User: The target is the phage gp6-like head-tail connector protein from Enterobacterales.

Target sequence: MIPSLEELRIQCRIDSDNTDEDALLELYVSAAREEAEQFLNRRLYDDPVPDDDPTGIVINSSIKLRVMQLVNFWYDNREQPEVVPDFFFNGIRNYRLQPGT

Starting nanobody: QVQLVESGGGLVQPGRSLRLSCAASGYSGSFRIMAWYRQAPGKQRELVASITLYGTTNYADSVKGRFTISRDNGKNTVYLQMNSLKPEDTAVYYCNVGGSSYWGQGTQVTVSS

All structures and binding outcomes here are computed predictions, not measurements.

The binder's Ser100, in CDR3, rests against target Pro81. In which direction does p.Ser100Glu shift affinity?

Advisor: Downward; predicted affinity drops. The variant has no reliably modelled placement, so its contacts are unknown. An added negative charge may sit poorly by a target loop bearing Glu79 and Glu82.

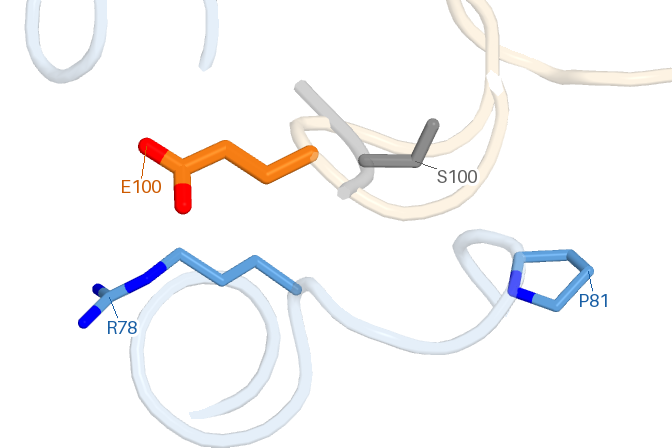
The p.Ser100Glu swap near target Arg78 and Pro81, with the old side chain gray, the new one orange and target residues blue. In every panel, a dashed line is a polar contact in that particular model; only those that persist from model to model count as bonds in the text.

User: Gly99 in CDR3 hydrogen-bonds through its backbone to target Tyr28. Is p.Gly99Tyr beneficial, detrimental or neutral?

Advisor: Strongly detrimental, by prediction. No convincing complex emerges, perhaps because an aromatic ring cannot fit where glycine sits.

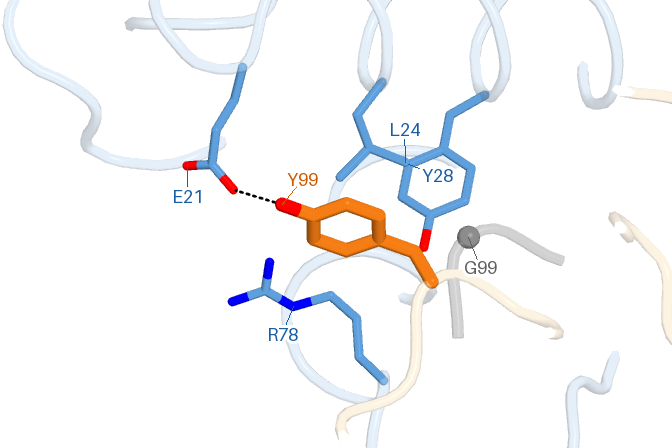
The p.Gly99Tyr swap with target Glu21, Leu24, Tyr28 and Arg78.

User: Arg32 in CDR1 forms salt bridges with target Glu35 and Glu82, shares backbone hydrogen bonds with the latter and touches Val84. Thr52 in CDR2 hydrogen-bonds to target Glu34. How would a variant with p.Arg32Gly and p.Thr52Ser compare?

Advisor: Its predicted affinity is much lower than that of the reference, still the starting design. Its placement is uncertain. Losing arginine's salt bridges is a plausible cause, though the two swaps are not separated.

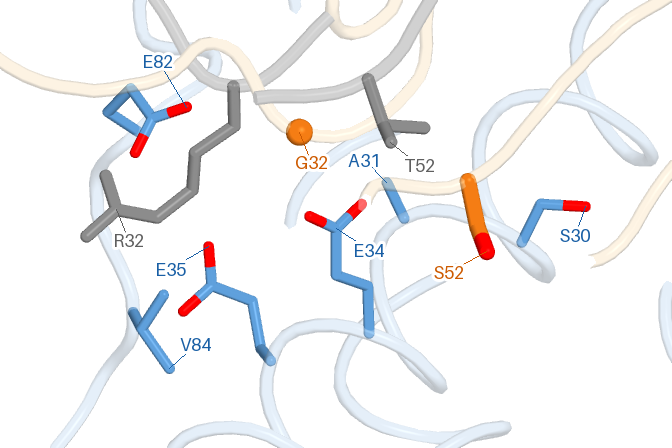
The p.Arg32Gly and p.Thr52Ser swaps with target Glu34, Glu35, Glu82 and Val84.

User: Thr56 in CDR2 hydrogen-bonds to target Glu34, and Gly98 in CDR3 grazes target Tyr28, Pro81 and Glu82. Tell me plainly whether p.Thr56Pro with p.Gly98Arg helps or harms.

Advisor: The pair harms predicted binding badly, leaving no trustworthy arrangement. Proline removes a hydroxyl and constrains the backbone, while arginine may crowd the interface; either could be responsible.

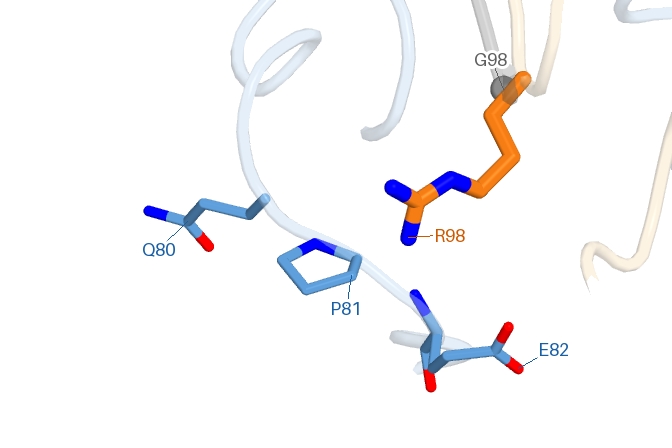
The p.Gly98Arg swap with target Gln80, Pro81 and Glu82.

User: In CDR3, Ser101 brushes target Arg78 and Glu79, and Tyr102 hydrogen-bonds to that glutamate's backbone. Does p.Ser101Lys with p.Tyr102Gln enhance binding?

Advisor: Yes, it enhances predicted binding and becomes the reference. Lys101 lies against target Arg78 despite their like charges, while Gln102 makes no lasting contact. Binder Tyr54 gains a hydrogen bond to target Glu35, and binder Tyr27 shifts from target Glu82 to Pro81. Binder Arg32 loses its salt bridge to target Glu82, and binder Leu47 leaves target Ala23. These mixed changes do not clearly explain the gain.

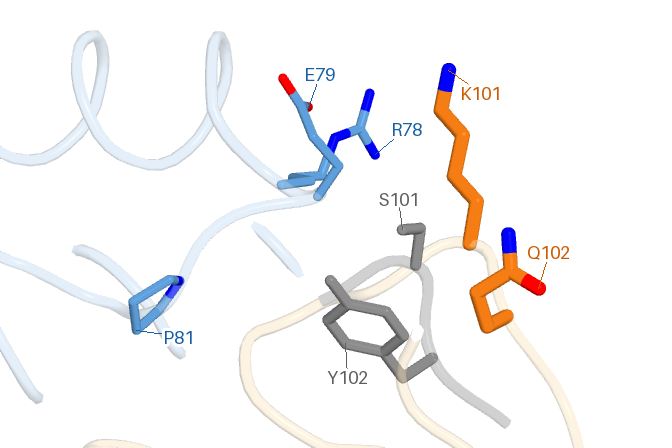
The p.Ser101Lys and p.Tyr102Gln swaps with target Arg78, Glu79 and Pro81.

User: Binder Gly99 now only skims target Leu24, Tyr28 and Arg78. Does p.Gly99Tyr make this reference a better or worse binder?

Advisor: A far worse one, as modelled. Again there is no dependable complex, suggesting that the nearby swaps have opened no room for a ring.

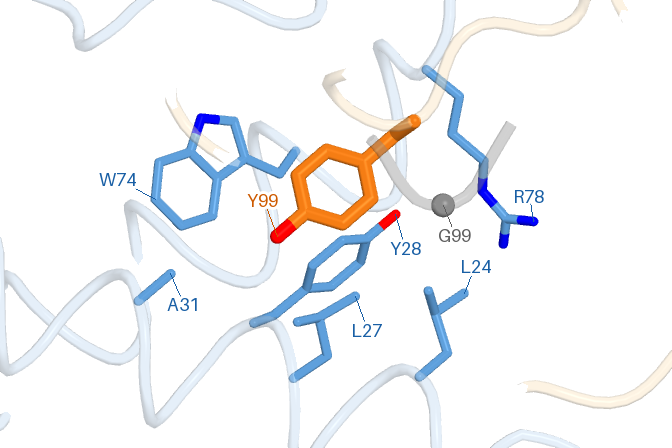
The p.Gly99Tyr swap with target Leu24, Tyr28, Trp74 and Arg78.

User: From that same lightly touching glycine, which way does p.Gly99Pro move affinity?

Advisor: Sharply downward, in the prediction, with no settled placement. Proline is much smaller than tyrosine, so the loop may need glycine's backbone freedom as well as its size.

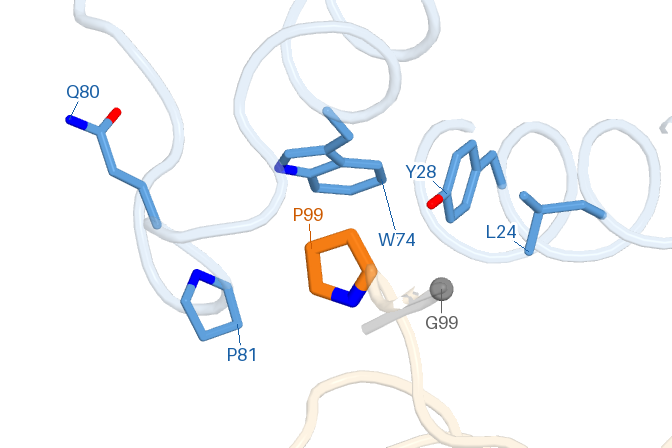
The p.Gly99Pro swap with target Leu24, Tyr28, Trp74 and Pro81.

User: Ile33 in CDR1 sits against target Leu27, Tyr28 and Ala31, with a backbone hydrogen bond to Glu82. Choose a label for p.Ile33Met: beneficial, detrimental or neutral.

Advisor: Beneficial for predicted affinity, and it joins the reference. Met33 keeps those contacts and adds packing against target Trp74 and Glu82, while binder Leu47 moves from target Leu27 to Ala23. The longer, unbranched side chain probably reaches further into this hydrophobic patch.

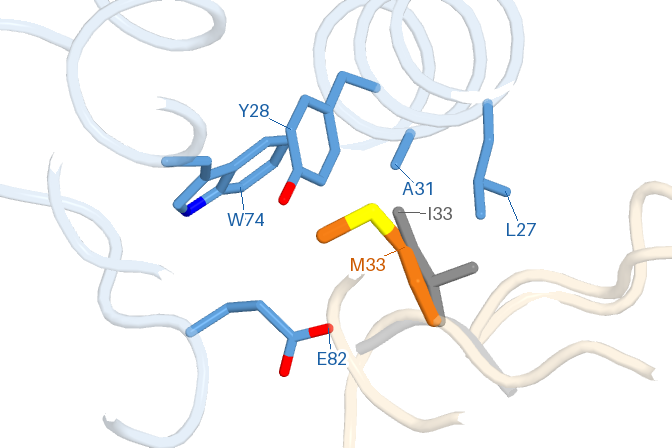
The p.Ile33Met swap with target Leu27, Tyr28, Ala31, Trp74 and Glu82.

User: Ser50 in CDR2 touches target Leu27. How would a variant differing only by p.Ser50Pro compare?

Advisor: It has lower predicted affinity than the reference. Pro50 still touches target Leu27, so the contacts do not explain the drop. Serine's hydroxyl may help support the binder's local shape.

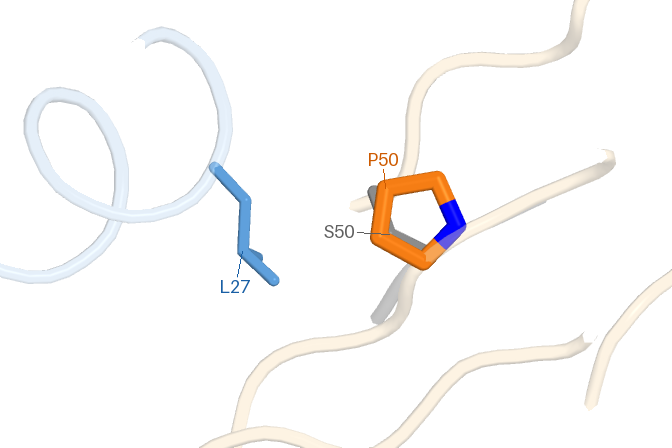
The p.Ser50Pro swap beside target Leu27.

User: Binder Gly99 remains in faint contact with target Leu24, Tyr28 and Arg78. Does p.Gly99Arg help or harm?

Advisor: It greatly harms predicted binding, and no credible complex forms. A flexible side chain thus fares like tyrosine and proline, consistent with a need for glycine's compactness or backbone angles.

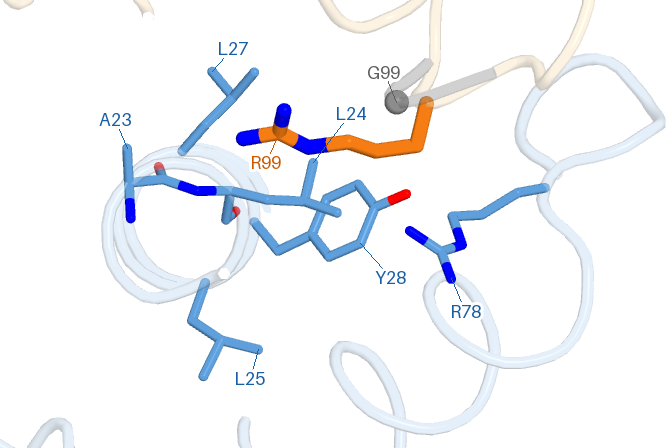
The p.Gly99Arg variant laid onto the earlier design's pose, with target Leu24, Leu27, Tyr28 and Arg78.

User: Binder Ser100 now just grazes target Arg78. Does p.Ser100Glu enhance binding here?

Advisor: No, it markedly reduces predicted binding, and the placement is unresolved. Glutamate might seem a partner for that arginine, but the target's neighbouring acids or limited space may count for more.

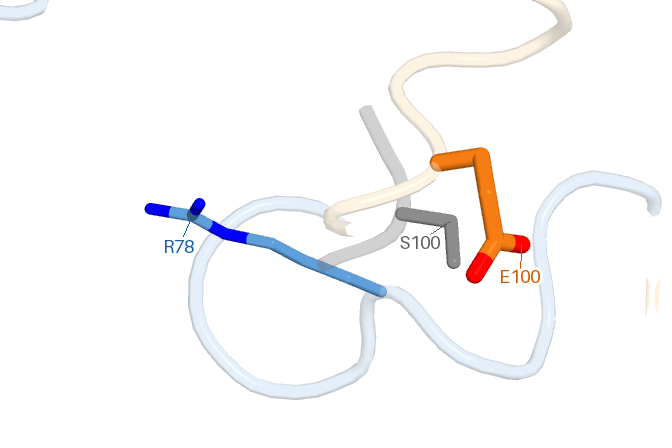
The p.Ser100Glu swap beside target Arg78.

User: Tyr54 in CDR2 lies against target Glu34, Glu35 and Gln38, hydrogen-bonding to Glu35. Does p.Tyr54Leu give a better or worse binder?

Advisor: A better one, by prediction, and it becomes the reference. Leu54 gives up target Glu35 but keeps Glu34 and Gln38, adding a backbone hydrogen bond to Glu34. Binder Arg32 regains its salt bridge to target Glu82 and binder Thr52 meets target Ser30, although some contacts go, including the bond from binder Gly98 to target Tyr28. The smaller side chain may let CDR2 settle more snugly against the helix.

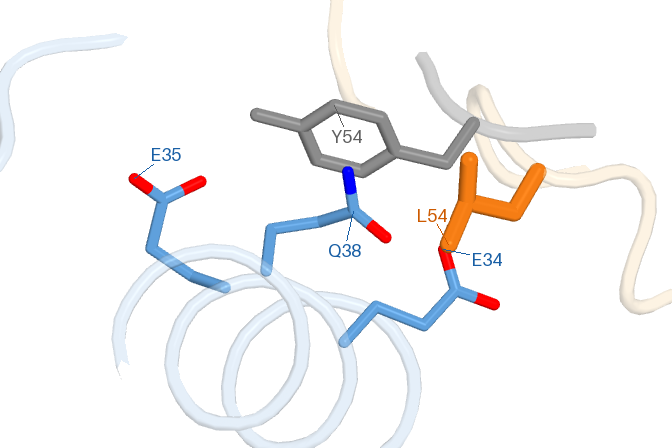
The p.Tyr54Leu swap with target Glu34, Glu35 and Gln38.

User: Binder Ser50 touches target Leu27. Binder Lys101 has packing and a backbone hydrogen bond with target Arg78, plus a salt bridge to Glu79. Which way does p.Ser50Met with p.Lys101Gln shift affinity?

Advisor: Downward; expected affinity falls steeply. Met50 still meets target Leu27, and Gln101 keeps only the packing against target Arg78. Binder Asn58 gains a hydrogen bond to target Glu26, while binder Thr52 leaves target Ala31. Losing serine, losing lysine's polar contacts, or both could account for it.

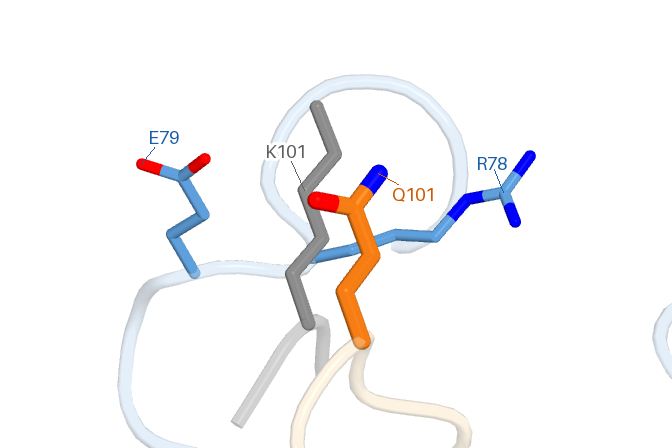
The p.Lys101Gln swap with target Arg78 and Glu79.

User: Ile51 in CDR2 scarcely reaches target Leu27. Is p.Ile51Trp beneficial, detrimental or neutral?

Advisor: Highly detrimental, as computed. Trp51 hardly reaches the target either. Elsewhere, binder Arg32 trades packing against target Glu82 for Ala31, and binder Lys101 loses its backbone bond to target Arg78. This position usually faces a nanobody's core, so the bulk may distort the binder from within.

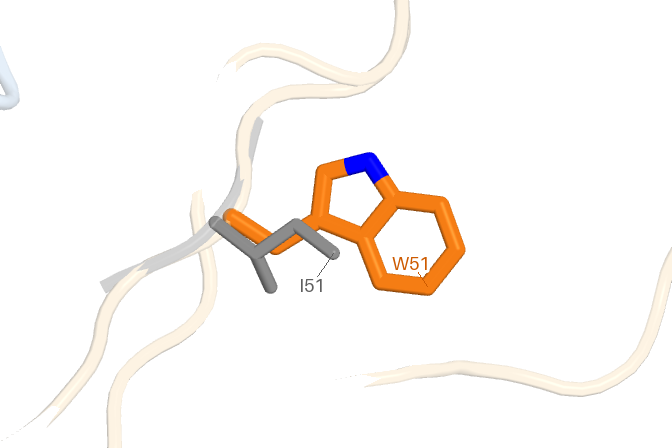
The p.Ile51Trp swap, with no target residue near enough to draw.

User: With binder Ser50 still against target Leu27, how would p.Ser50Ala compare?

Advisor: It has far lower predicted affinity than the reference. Ala50 keeps the contact, so the interface offers no explanation. Alanine, proline and methionine all lack serine's hydroxyl, which hints at a structural role for that group.

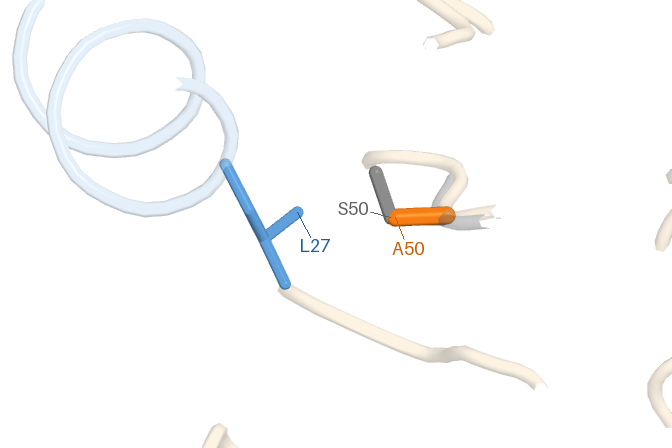
The p.Ser50Ala swap beside target Leu27.

User: Phe31 in CDR1 leans on target Glu82. Does p.Phe31Ile help or harm?

Advisor: Neither, really; predicted binding is similar, and the reference keeps phenylalanine. Ile31 makes the same contact, suggesting that the ring is dispensable. The backbone bond to target Tyr28 passes from binder Gly99 to Gly98, and the one to target Arg78 is lost.

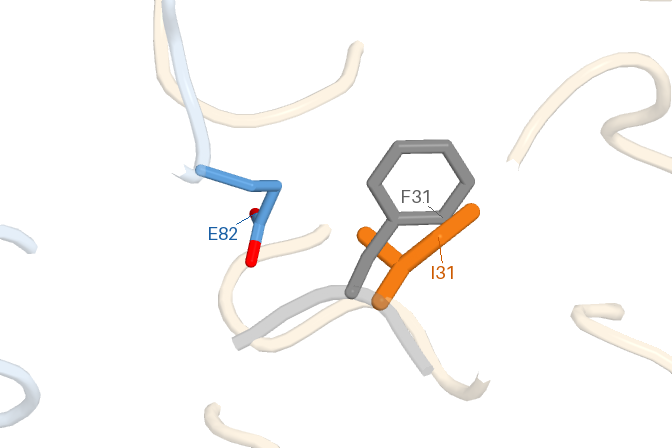
The p.Phe31Ile swap beside target Glu82.

User: Binder Met33 nestles against target Leu27, Tyr28, Ala31 and Trp74, and binder Leu54 against target Glu34 and Gln38. Does p.Met33Leu with p.Leu54Arg enhance binding?

Advisor: No, it greatly reduces predicted binding, with no reliable complex to inspect. Branched leucine may lack methionine's reach, or arginine may be too bulky despite the nearby acids. Neither swap can be singled out.

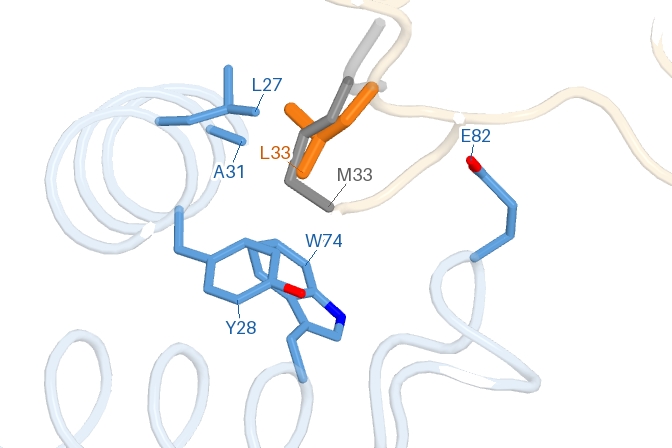
The p.Met33Leu swap with target Leu27, Tyr28, Ala31, Trp74 and Glu82.

User: Besides that packing, binder Met33 has a backbone hydrogen bond to target Glu82. Does p.Met33Tyr alone make a better or worse binder?

Advisor: A much worse one, in the prediction. Its placement is unclear, but a patch that accepts isoleucine and prefers methionine probably cannot fit a rigid ring with a polar tip.

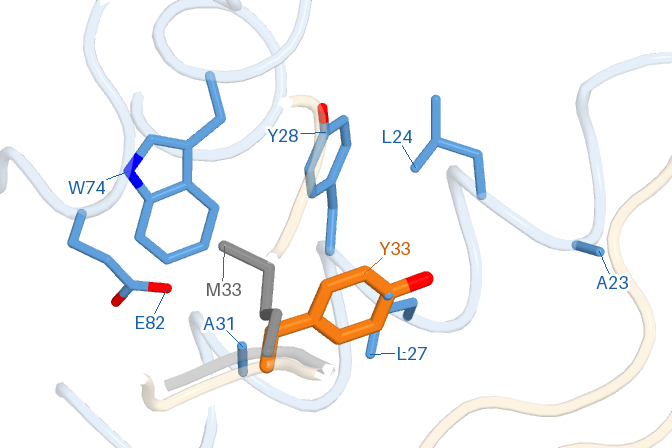
The p.Met33Tyr variant laid onto the earlier design's pose, with target Leu27, Tyr28, Ala31 and Trp74.

User: Binder Thr56 hydrogen-bonds to target Glu34, and binder Lys101 still engages target Arg78 and Glu79. In which direction does p.Thr56Gln with p.Lys101Ser shift affinity?

Advisor: Upward; predicted affinity rises, and both swaps enter the reference. Gln56 only brushes target Glu34, while the restored Ser101 hydrogen-bonds to target Glu79 through both backbone and side chain. Binder Arg32 and Met33 gain contacts with target Pro81, while binder Phe31 and Met33 let go of target Glu82. A short polar residue may suit this target loop, though neither swap can be credited alone.

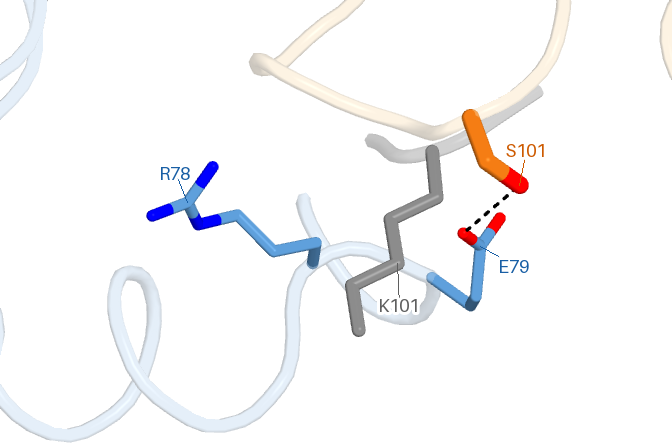
The p.Lys101Ser swap with target Arg78 and Glu79.

User: Which design comes out best overall?

Advisor: This latest reference, predicted to bind far better than the start, with a confidently modelled interface. It carries p.Ile33Met, p.Tyr54Leu, p.Thr56Gln and p.Tyr102Gln.

Final sequence: QVQLVESGGGLVQPGRSLRLSCAASGYSGSFRMMAWYRQAPGKQRELVASITLLGQTNYADSVKGRFTISRDNGKNTVYLQMNSLKPEDTAVYYCNVGGSSQWGQGTQVTVSS

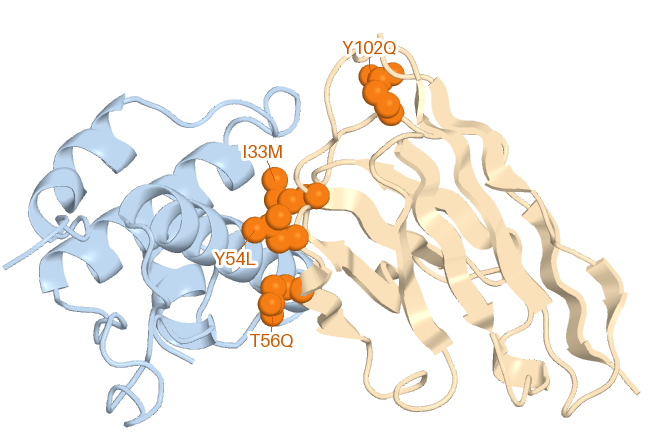
The whole final complex, with the target pale blue, the binder pale orange and side chains that differ from the start as orange spheres.

User: What does this target want from a binder?

Advisor: The predictions favor an interface built around binder positions 32 and 33: arginine to pair with target Glu35 and Glu82, and flexible, hydrophobic methionine against target Leu27, Tyr28, Ala31 and Trp74. In CDR2 they favor serine at 50 and leucine over tyrosine at 54, with Thr52 hydrogen-bonding to target Glu34. In CDR3 they favor small residues: glycine at 99, probably also at 98 by target Tyr28, and serine at 100. Serine at 101 bonds to target Glu79, but it and the glutamines at 56 and 102 are supported only by paired swaps.

Binder position 31 accepts phenylalanine or isoleucine. The predictions argue against replacing the binder's Gly99 or Ser50, putting glutamate at 100, or placing large aromatic rings at 33 or 51.